# Mutating an antibody Fv against a bacterial four helix bundle protein

The target is a bacterial four helix bundle protein: MDKRTFSFESLDAYRVARRLVCEVYELQKRFPVEERYALCDQIRRAVISVTSNIAEGSGRKSYKEKIHFIEISFGSLTETFSQLINAQDLGYLSENDVENIRPLFNHVAALLSNLKKRYERESSKP

The starting Fv, numbered sequentially along its heavy (H:) and light (L:) chains: VH: EVQLVESGGGLVQPGGSLRLSCAASGFKRKVARYHWVRQAPGKGLEWVAAIMTARDLTYYADSVKGRFTISADTSKNTAYLQMNSLRAEDTAVYYCSRIESGPGLDVWGQGTLVTVSS VL: DIQMTQSPSSLSASVGDRVTITCRASQDIDDYLAWYQQKPGKAPKLLIYSATSLQSGVPSRFSGSRSGTDFTLTISSLQPEDFATYYCQQNYSRPSTFGQGTKVEIK

Here is the predicted structure of the unmutated complex.
Amino acid sequence: MDKRTFSFESLDAYRVARRLVCEVYELQKRFPVEERYALCDQIRRAVISVTSNIAEGSGRKSYKEKIHFIEISFGSLTETFSQLINAQDLGYLSENDVENIRPLFNHVAALLSNLKKRYERESSKP
Amino acid sequence: EVQLVESGGGLVQPGGSLRLSCAASGFKRKVARYHWVRQAPGKGLEWVAAIMTARDLTYYADSVKGRFTISADTSKNTAYLQMNSLRAEDTAVYYCSRIESGPGLDVWGQGTLVTVSS
Amino acid sequence: DIQMTQSPSSLSASVGDRVTITCRASQDIDDYLAWYQQKPGKAPKLLIYSATSLQSGVPSRFSGSRSGTDFTLTISSLQPEDFATYYCQQNYSRPSTFGQGTKVEIK
């Protein structure tokens, strides 16, 4: 068996958020070249922050800090989706493009919420 | 159903002018990316001009720069190509395309023929 | 300007054959390449965008690939309705440019 993995690698929120990163990277390829260093850069940074903050929180000692990083991750998730709506409004994506990925965003949101609740329960244990 | 209809083509003498129209229908959004692409008889496709209305950006092929002007009236869902100082080599079928989604030219009209001849 | 060089300029093939068409860019264009099909007397039809992505409603026998500045359109099993001329287009730089086209004839 493999030697050592980081604890965040087995988190459901992390695994599904990794899929979200891949899907968003595919969608931003549809943006015109004029957005390469504008909307494309911004949306890539936002979606990468979803996974990065889950991993960061997993390495923190206090549950207060763990919860804080999950809240930042959730904020990055909503920022990413807001930028997809911007892309739709600018004519880069269709309504179907955005609606097809919405269930994955909702799934990550639910998993982030569950992970936060888990940390909250664990923080109250003596 | 989305649809594009080009009009305004015809026979014109060298040095003359024509204005092409591209009327769009069935599109949900007012912002648009329009392209004009032409095809000379028996030849391949040549990109001519583009407008991104959300960004107020226009672009032209070198062969038409200074002679052609692309514009759009978003309230009428119509793009235009004003062609001045026409030459025999401008003879082609002119297609309009409006991008519904993504970076490719996904919606096309049927084209309008422009013939520049004495 | 970015030049797009297509090859071959024409080919003949039988129904069921695997057909490949290549397009080479004169400089790096990232994935900003599209493939179109055009039948006589008709407007072009978008097949592939962003080098490898299949447009909605296009049969899965069509695929695109990229290796550096070389791009390939593949038809895995040629059908009678695939008789057409195929064009690549770069959308990396303005002015945008098309390849010269590849005519596919059914034997």

All structures and binding effects described here are computed predictions, not laboratory measurements.

## Trial 1: H:V31R/L:Y32T

Would H:V31R/L:Y32T hurt binding to the target?

Result: Yes, it is predicted to hurt. H:Val31 rests against target Leu90, which arginine only grazes, and the small L:Thr32 loses tyrosine's contact with target Val33. Giving up two hydrophobic contacts, along with L:Asp30's salt bridge to target Arg36, probably explains the decline. The starting design remains the parent sequence.

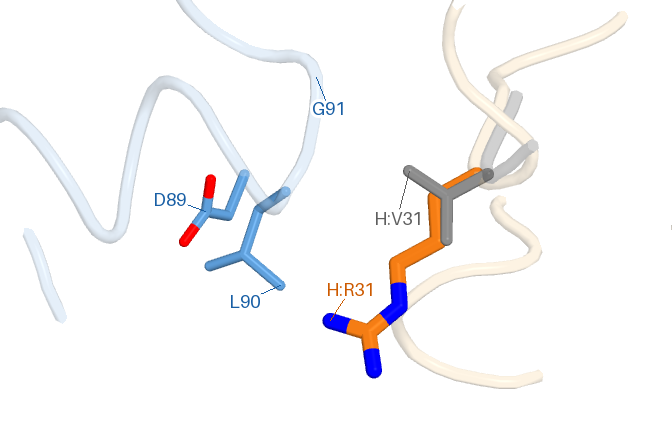
H:V31R, with the old side chain gray, the new one orange, and target Asp89, Leu90 and Gly91 blue. Dashes in these pictures mark polar contacts in a single prediction; the text goes by what most predictions agree on, which may be fewer bonds.

## Trial 2: L:D30T/L:S50P/L:Y92H

Is L:D30T/L:S50P/L:Y92H something I'd regret ordering?

Result: Probably; predicted binding gets worse. The original residues supply a salt bridge and a hydrogen bond to target Arg36, plus a hydrogen bond to the target Lys29 backbone. Removing those groups may be the cost, but the variant cannot be placed reliably, so its contacts are unknown.

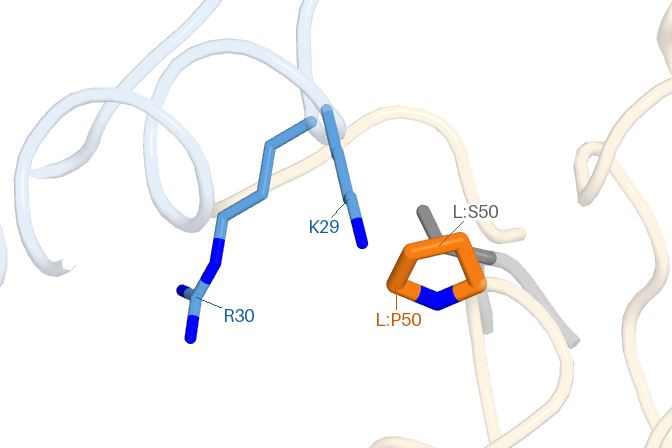
L:S50P beside target Lys29 and Arg30.

## Trial 3: L:Y32R/L:S50A

How does L:Y32R/L:S50A bind compared with the parent sequence?

Result: It is predicted to bind more tightly. L:Arg32 keeps the contact with target Val33 and hydrogen-bonds to the backbone of target Lys29 and Phe31, while L:Ala50 gives up serine's bond to that Lys29. Arginine's long stem and hydrogen-donating tip plausibly suit this mix of hydrophobic surface and exposed backbone, though neither mutation is tested alone. Both are carried forward.

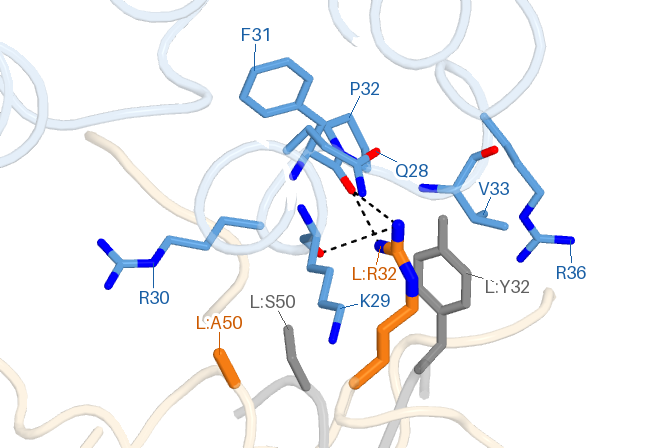
L:Y32R/L:S50A with target Lys29, Phe31 and Val33.

## Trial 4: H:R29K/L:R32W/L:N91D

Does H:R29K/L:R32W/L:N91D tighten or loosen the modelled complex?

Result: It loosens the modelled complex greatly. H:Lys29 trades hydrogen bonds to the backbone of target Gln88 and Asp89 for a salt bridge with Asp89. L:Trp32 lies against target Phe31, Pro32 and Val33 without arginine's hydrogen bonds, and L:Asp91 merely brushes that valine. The new contacts apparently cannot replace the bonds to the target backbone.

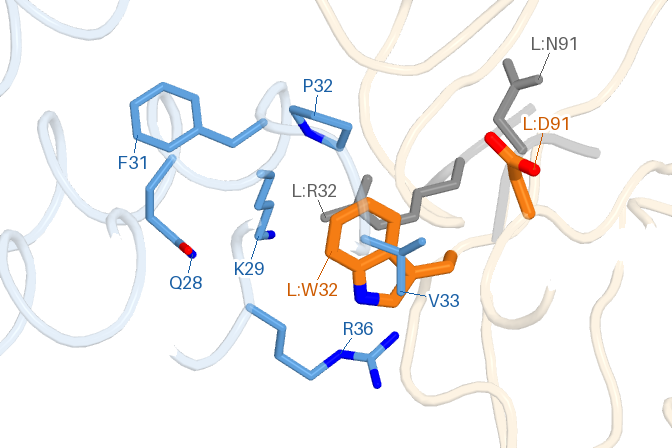
L:R32W/L:N91D with target Phe31, Pro32 and Val33.

## Trial 5: H:R33L/H:P103D

Would you expect H:R33L/H:P103D to destabilise the complex?

Result: Yes, the complex is predicted to be less stable. H:Arg33 bonds to the target Gly91 backbone and leans on target Tyr92, whereas leucine here meets target Pro32. H:Asp103, like proline, only skims target Arg30, so its charge earns no salt bridge. Either mutation could be responsible.

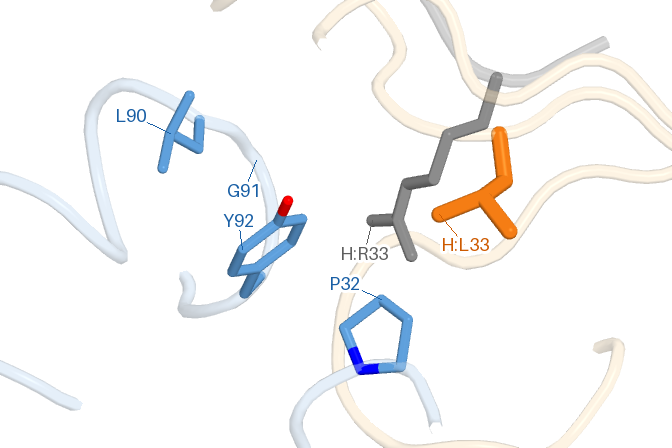
H:R33L among target Pro32, Gly91 and Tyr92.

## Trial 6: H:R29H/H:M52H/H:A54I

Does H:R29H/H:M52H/H:A54I make the antibody bind better?

Result: No, predicted binding is far worse. H:His29 touches target Asp89 but lacks arginine's bonds to the backbone. H:His52 gains a hydrogen bond to target Tyr92 while losing methionine's contacts with target Pro32 and Glu34, and H:Ile54 still scarcely reaches target Leu90. The compact histidine rings may not span what the longer side chains do.

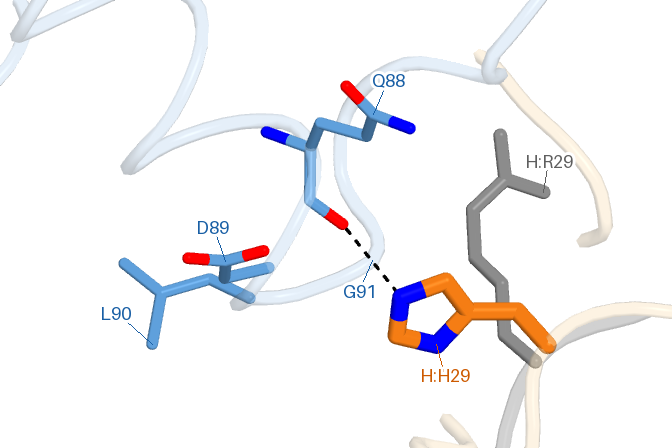
H:R29H near target Gln88 and Asp89, with the old binder laid onto the new pose.

## Trial 7: H:R33T/H:Y59N/L:R94P

Would H:R33T/H:Y59N/L:R94P hurt the antibody's hold on the target?

Result: Yes, a weaker hold is predicted. None of the new residues makes a lasting contact. Target Glu34 loses its hydrogen bond from H:Tyr59 and its salt bridge from L:Arg94, target Gly91 and Tyr92 lose H:Arg33, and the antibody shifts. The replacements are probably too short to reach.

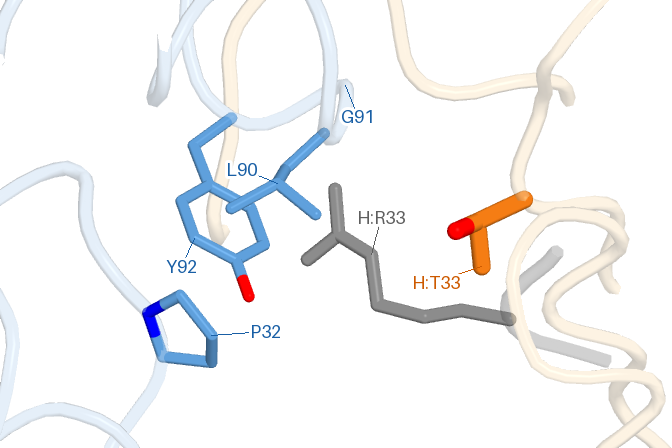
H:R33T near target Pro32, Gly91 and Tyr92.

## Trial 8: H:R55K/H:L57N

Would I regret ordering H:R55K/H:L57N?

Result: Probably; predicted binding falls sharply. H:Arg55 pairs with target Glu35 and bonds to the target Glu34 backbone, while lysine does neither despite its matching charge. H:Asn57 loses leucine's contact with that Glu34, and the antibody moves. This site may need arginine's branched tip, a hydrophobic neighbour, or both.

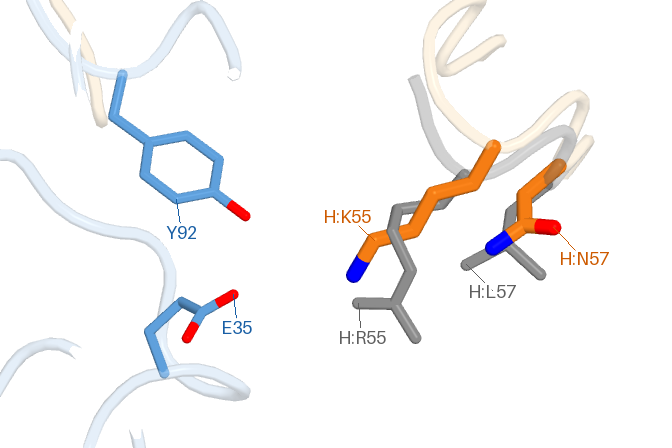
H:R55K/H:L57N near target Glu35 and Tyr92, with the old binder laid onto the new pose.

## Trial 9: H:R33F/L:D31R/L:R94N

How does H:R33F/L:D31R/L:R94N compare with the parent sequence?

Result: It is predicted to bind much more weakly. L:Asp31 sits near target Glu26, so reversing its charge could relieve repulsion. However, the other mutations remove the arginines that hold target Gly91 and Glu34. Those losses may dominate, though there is no trustworthy model of this complex to confirm it.

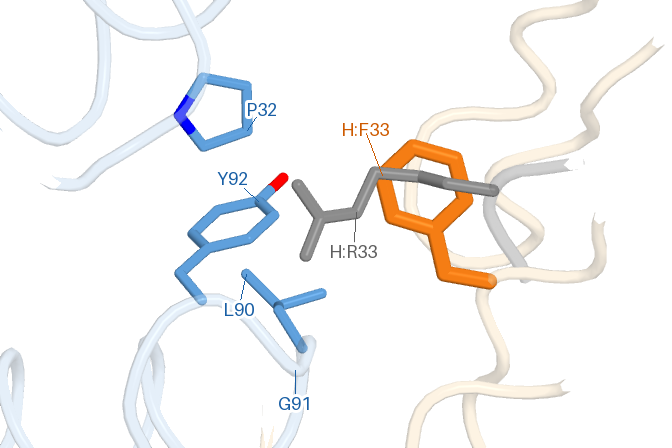
H:R33F with target Pro32, Gly91 and Tyr92.

## Trial 10: H:A54K/H:L57I/H:Y59M

Does H:A54K/H:L57I/H:Y59M improve binding?

Result: No, computed binding is worse. H:Lys54 gains a bond to the target Asp89 backbone and a contact with target Leu90, but H:Arg29 loses its own bond to that aspartate. H:Ile57 and H:Met59 still touch target Glu34, which loses hydrogen bonds from H:Tyr59 and H:Arg55. Nonpolar contact seems a poor substitute around this glutamate.

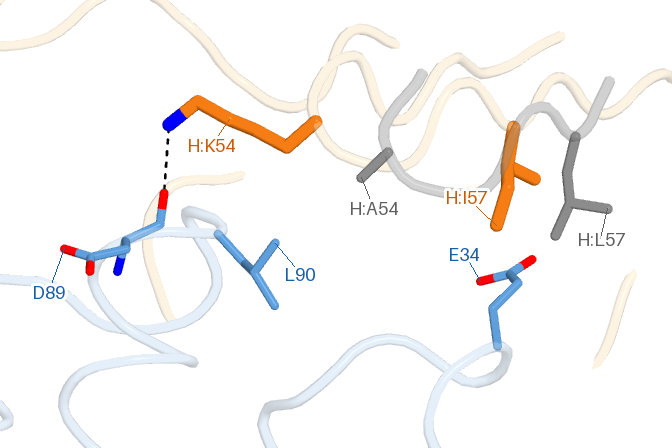
H:A54K/H:L57I with target Glu34, Asp89 and Leu90.

## Trial 11: H:R29M/H:R33Q/H:Y59D

In the model, does H:R29M/H:R33Q/H:Y59D tighten or loosen the complex?

Result: The modelled complex is far looser. Two arginines that bond to the target backbone at Gln88, Asp89 and Gly91 disappear, and an acid replaces the tyrosine beside target Glu34. Lost hydrogen bonds and charge repulsion are plausible causes, but the variant's placement is too uncertain to tell.

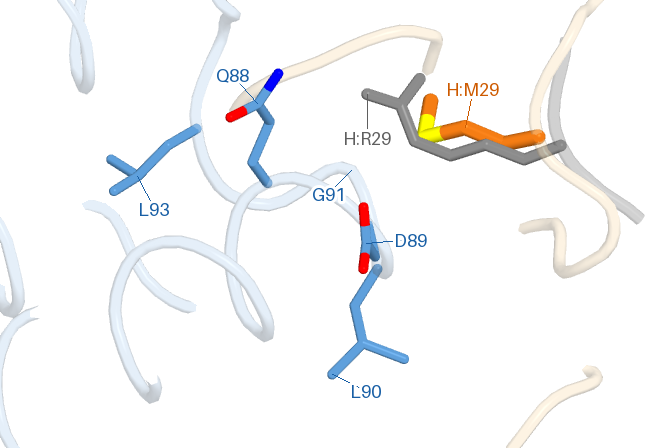
H:R29M near target Gln88, Asp89 and Gly91, with the variant laid onto the earlier design's pose.

## Trial 12: H:P103N/L:R32Y/L:R94Y

Would you expect H:P103N/L:R32Y/L:R94Y to destabilise the complex?

Result: No, predicted stability stays about the same. L:Tyr32 keeps the target Val33 contact without arginine's bonds to the backbone, while H:Asn103 picks up a bond to the target Lys29 backbone. L:Tyr94 replaces the salt bridge to target Glu34 with a hydrogen bond and packing. Gains and losses appear to cancel, and the parent sequence stays.

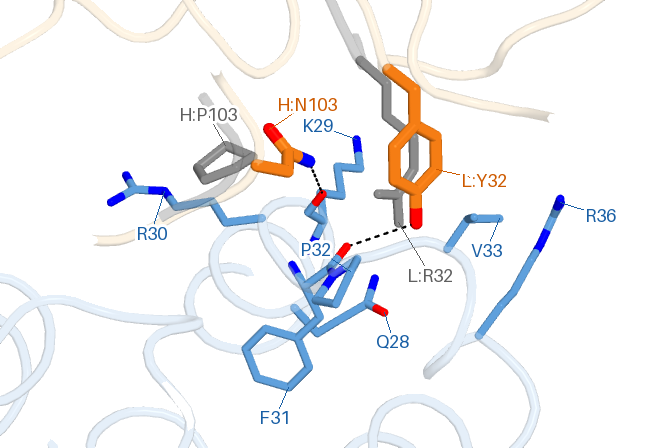
H:P103N/L:R32Y with target Lys29, Arg30 and Val33.

## Trial 13: H:P103Y/L:Y49I/L:Y92F

Would H:P103Y/L:Y49I/L:Y92F hurt binding?

Result: No, little effect is predicted. H:Tyr103 settles against target Arg30 with a bond between their backbones, L:Ile49 maintains contact with that arginine, and L:Phe92 engages target Arg36 more closely. H:Arg29 and H:Arg55 each lose a hydrogen bond, perhaps offsetting the gains. These mutations are not kept.

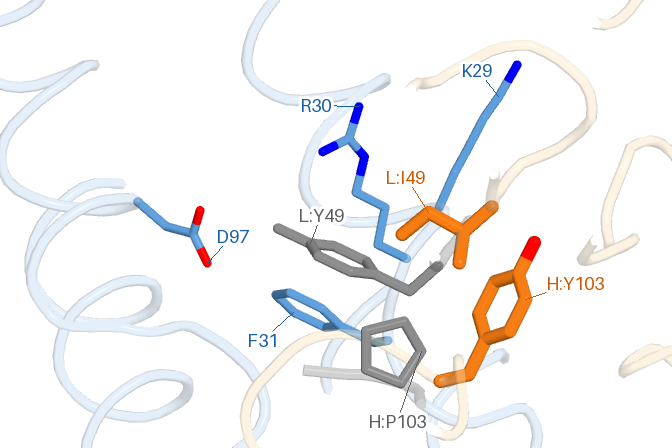
H:P103Y/L:Y49I around target Lys29, Arg30 and Asp97.

## Trial 14: H:S101D/H:G102I/L:R32D

Is H:S101D/H:G102I/L:R32D an order I'd regret?

Result: Probably; predicted binding is much worse. In the parent sequence, H:Ser101 touches target Ser94, H:Gly102 bonds to the target Gly91 backbone, and L:Arg32 donates hydrogen bonds that an aspartate side chain cannot. Isoleucine might also crowd the loop, but without a dependable structure these explanations remain tentative.

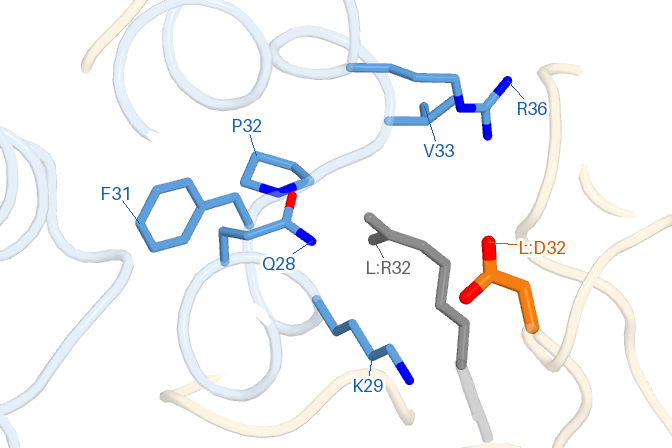
L:R32D beside target Lys29, Phe31 and Val33.

## Trial 15: H:R29K/H:R55S/H:E100L

How does H:R29K/H:R55S/H:E100L bind relative to the parent sequence?

Result: It is expected to bind far more weakly. H:Glu100 hardly contacts the target, but H:Arg29 holds the backbone of target Gln88 and Asp89, and H:Arg55 holds target Glu34 and Glu35. Losing these arginines is a reasonable suspect, although the new contacts cannot be modelled with confidence.

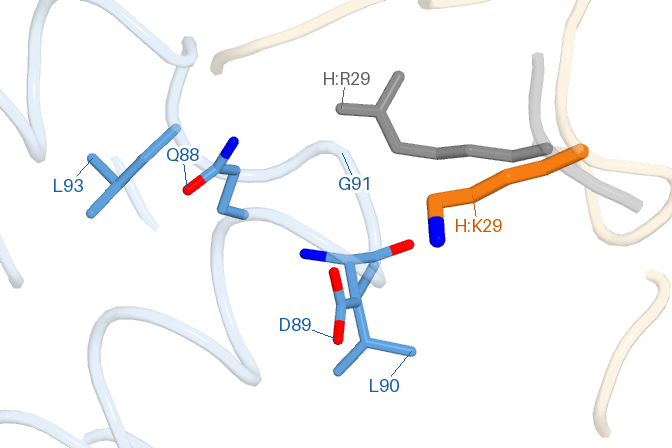
H:R29K near target Gln88 and Asp89, with the variant laid onto the earlier design's pose.

## Trial 16: H:R33L/L:T52N/L:Y92D

Does H:R33L/L:T52N/L:Y92D make the antibody bind better?

Result: Yes, predicted binding goes up. L:Asp92 forms a salt bridge with target Arg36, which tyrosine only brushes. H:Leu33 loses arginine's hydrogen bond but nestles against target Gly91 and Tyr92, while L:Asn52 just reaches target Lys29. Elsewhere, H:Lys28 regains its salt bridge with target Glu95, and H:Glu100 bonds backbone to backbone with target Ser94.

H:R33L also appears in the weaker variant of trial 5, so its companions probably make the difference. All three mutations join the parent sequence.

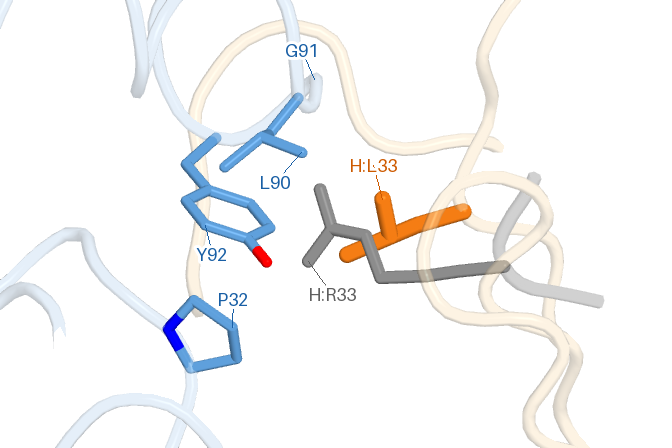
H:R33L with target Pro32, Gly91 and Tyr92.

## Trial 17: H:R29Q/H:A32G/L:N91D

Does H:R29Q/H:A32G/L:N91D tighten or loosen the modelled complex?

Result: It tightens the modelled complex. H:Gln29 keeps the bond to the target Gln88 backbone and lies against target Gln88 and Asp89, giving up target Gly91 and Leu93. H:Gly32 makes no stable contact, though it may help neighbouring H:Leu33, which now reaches target Pro32. L:Asp91, also present in trial 4, grazes target Val33 as asparagine does. The contacts do not clearly explain the gain. All three mutations are kept.

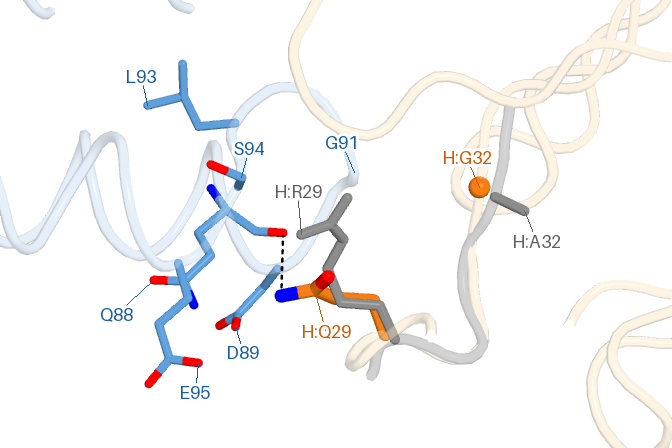
H:R29Q/H:A32G with target Gln88, Asp89, Gly91 and Leu93.

## Which design comes out best?

The design from trial 17 carries H:R29Q/H:A32G/H:R33L and L:Y32R/L:S50A/L:T52N/L:N91D/L:Y92D. It is predicted to bind far better than the starting design, with a confidently modelled interface.

Its sequence: VH: EVQLVESGGGLVQPGGSLRLSCAASGFKQKVGLYHWVRQAPGKGLEWVAAIMTARDLTYYADSVKGRFTISADTSKNTAYLQMNSLRAEDTAVYYCSRIESGPGLDVWGQGTLVTVSS VL: DIQMTQSPSSLSASVGDRVTITCRASQDIDDRLAWYQQKPGKAPKLLIYAANSLQSGVPSRFSGSRSGTDFTLTISSLQPEDFATYYCQQDDSRPSTFGQGTKVEIK

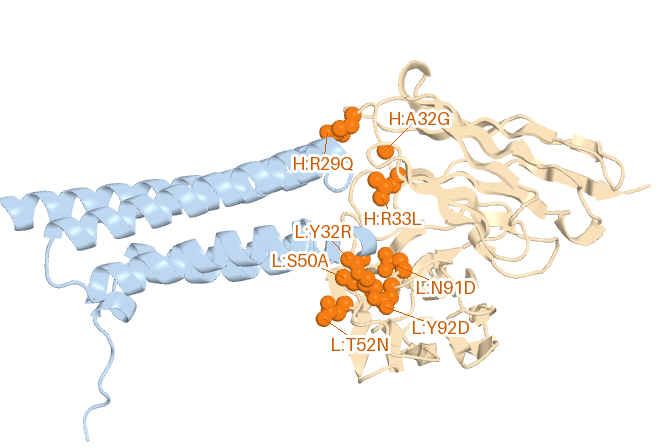
The whole final complex, with the target pale blue, the binder pale orange and side chains that differ from the start as orange spheres.

## What does this target want from a binder?

The predictions favor complementary partners for the target's charges: L:Arg94 and H:Tyr59 at Glu34, H:Arg55 at Glu35, L:Asp92 at Arg36 and H:Lys28 at Glu95. They also favor hydrogen-bond donors facing exposed backbone, with L:Arg32 at target Phe31 and H:Gln29 at target Gln88.

Hydrophobic side chains suit the surface between these sites: H:Leu33 and H:Met52 cover target Pro32 and Tyr92, and H:Val31 covers target Leu90. The small H:Ser101 and H:Gly102 join L:Tyr49 in hydrogen-bonding to target Arg30.

The predictions disfavor stripping polar partners from target Glu34 and Glu35, replacing H:Arg55 even with lysine, or putting threonine, tryptophan or aspartate at L:32. Variants with lysine, histidine or methionine at H:29 also fare badly. Because every trial combines mutations, these preferences are inferences, and a residue's value may depend on what changes with it.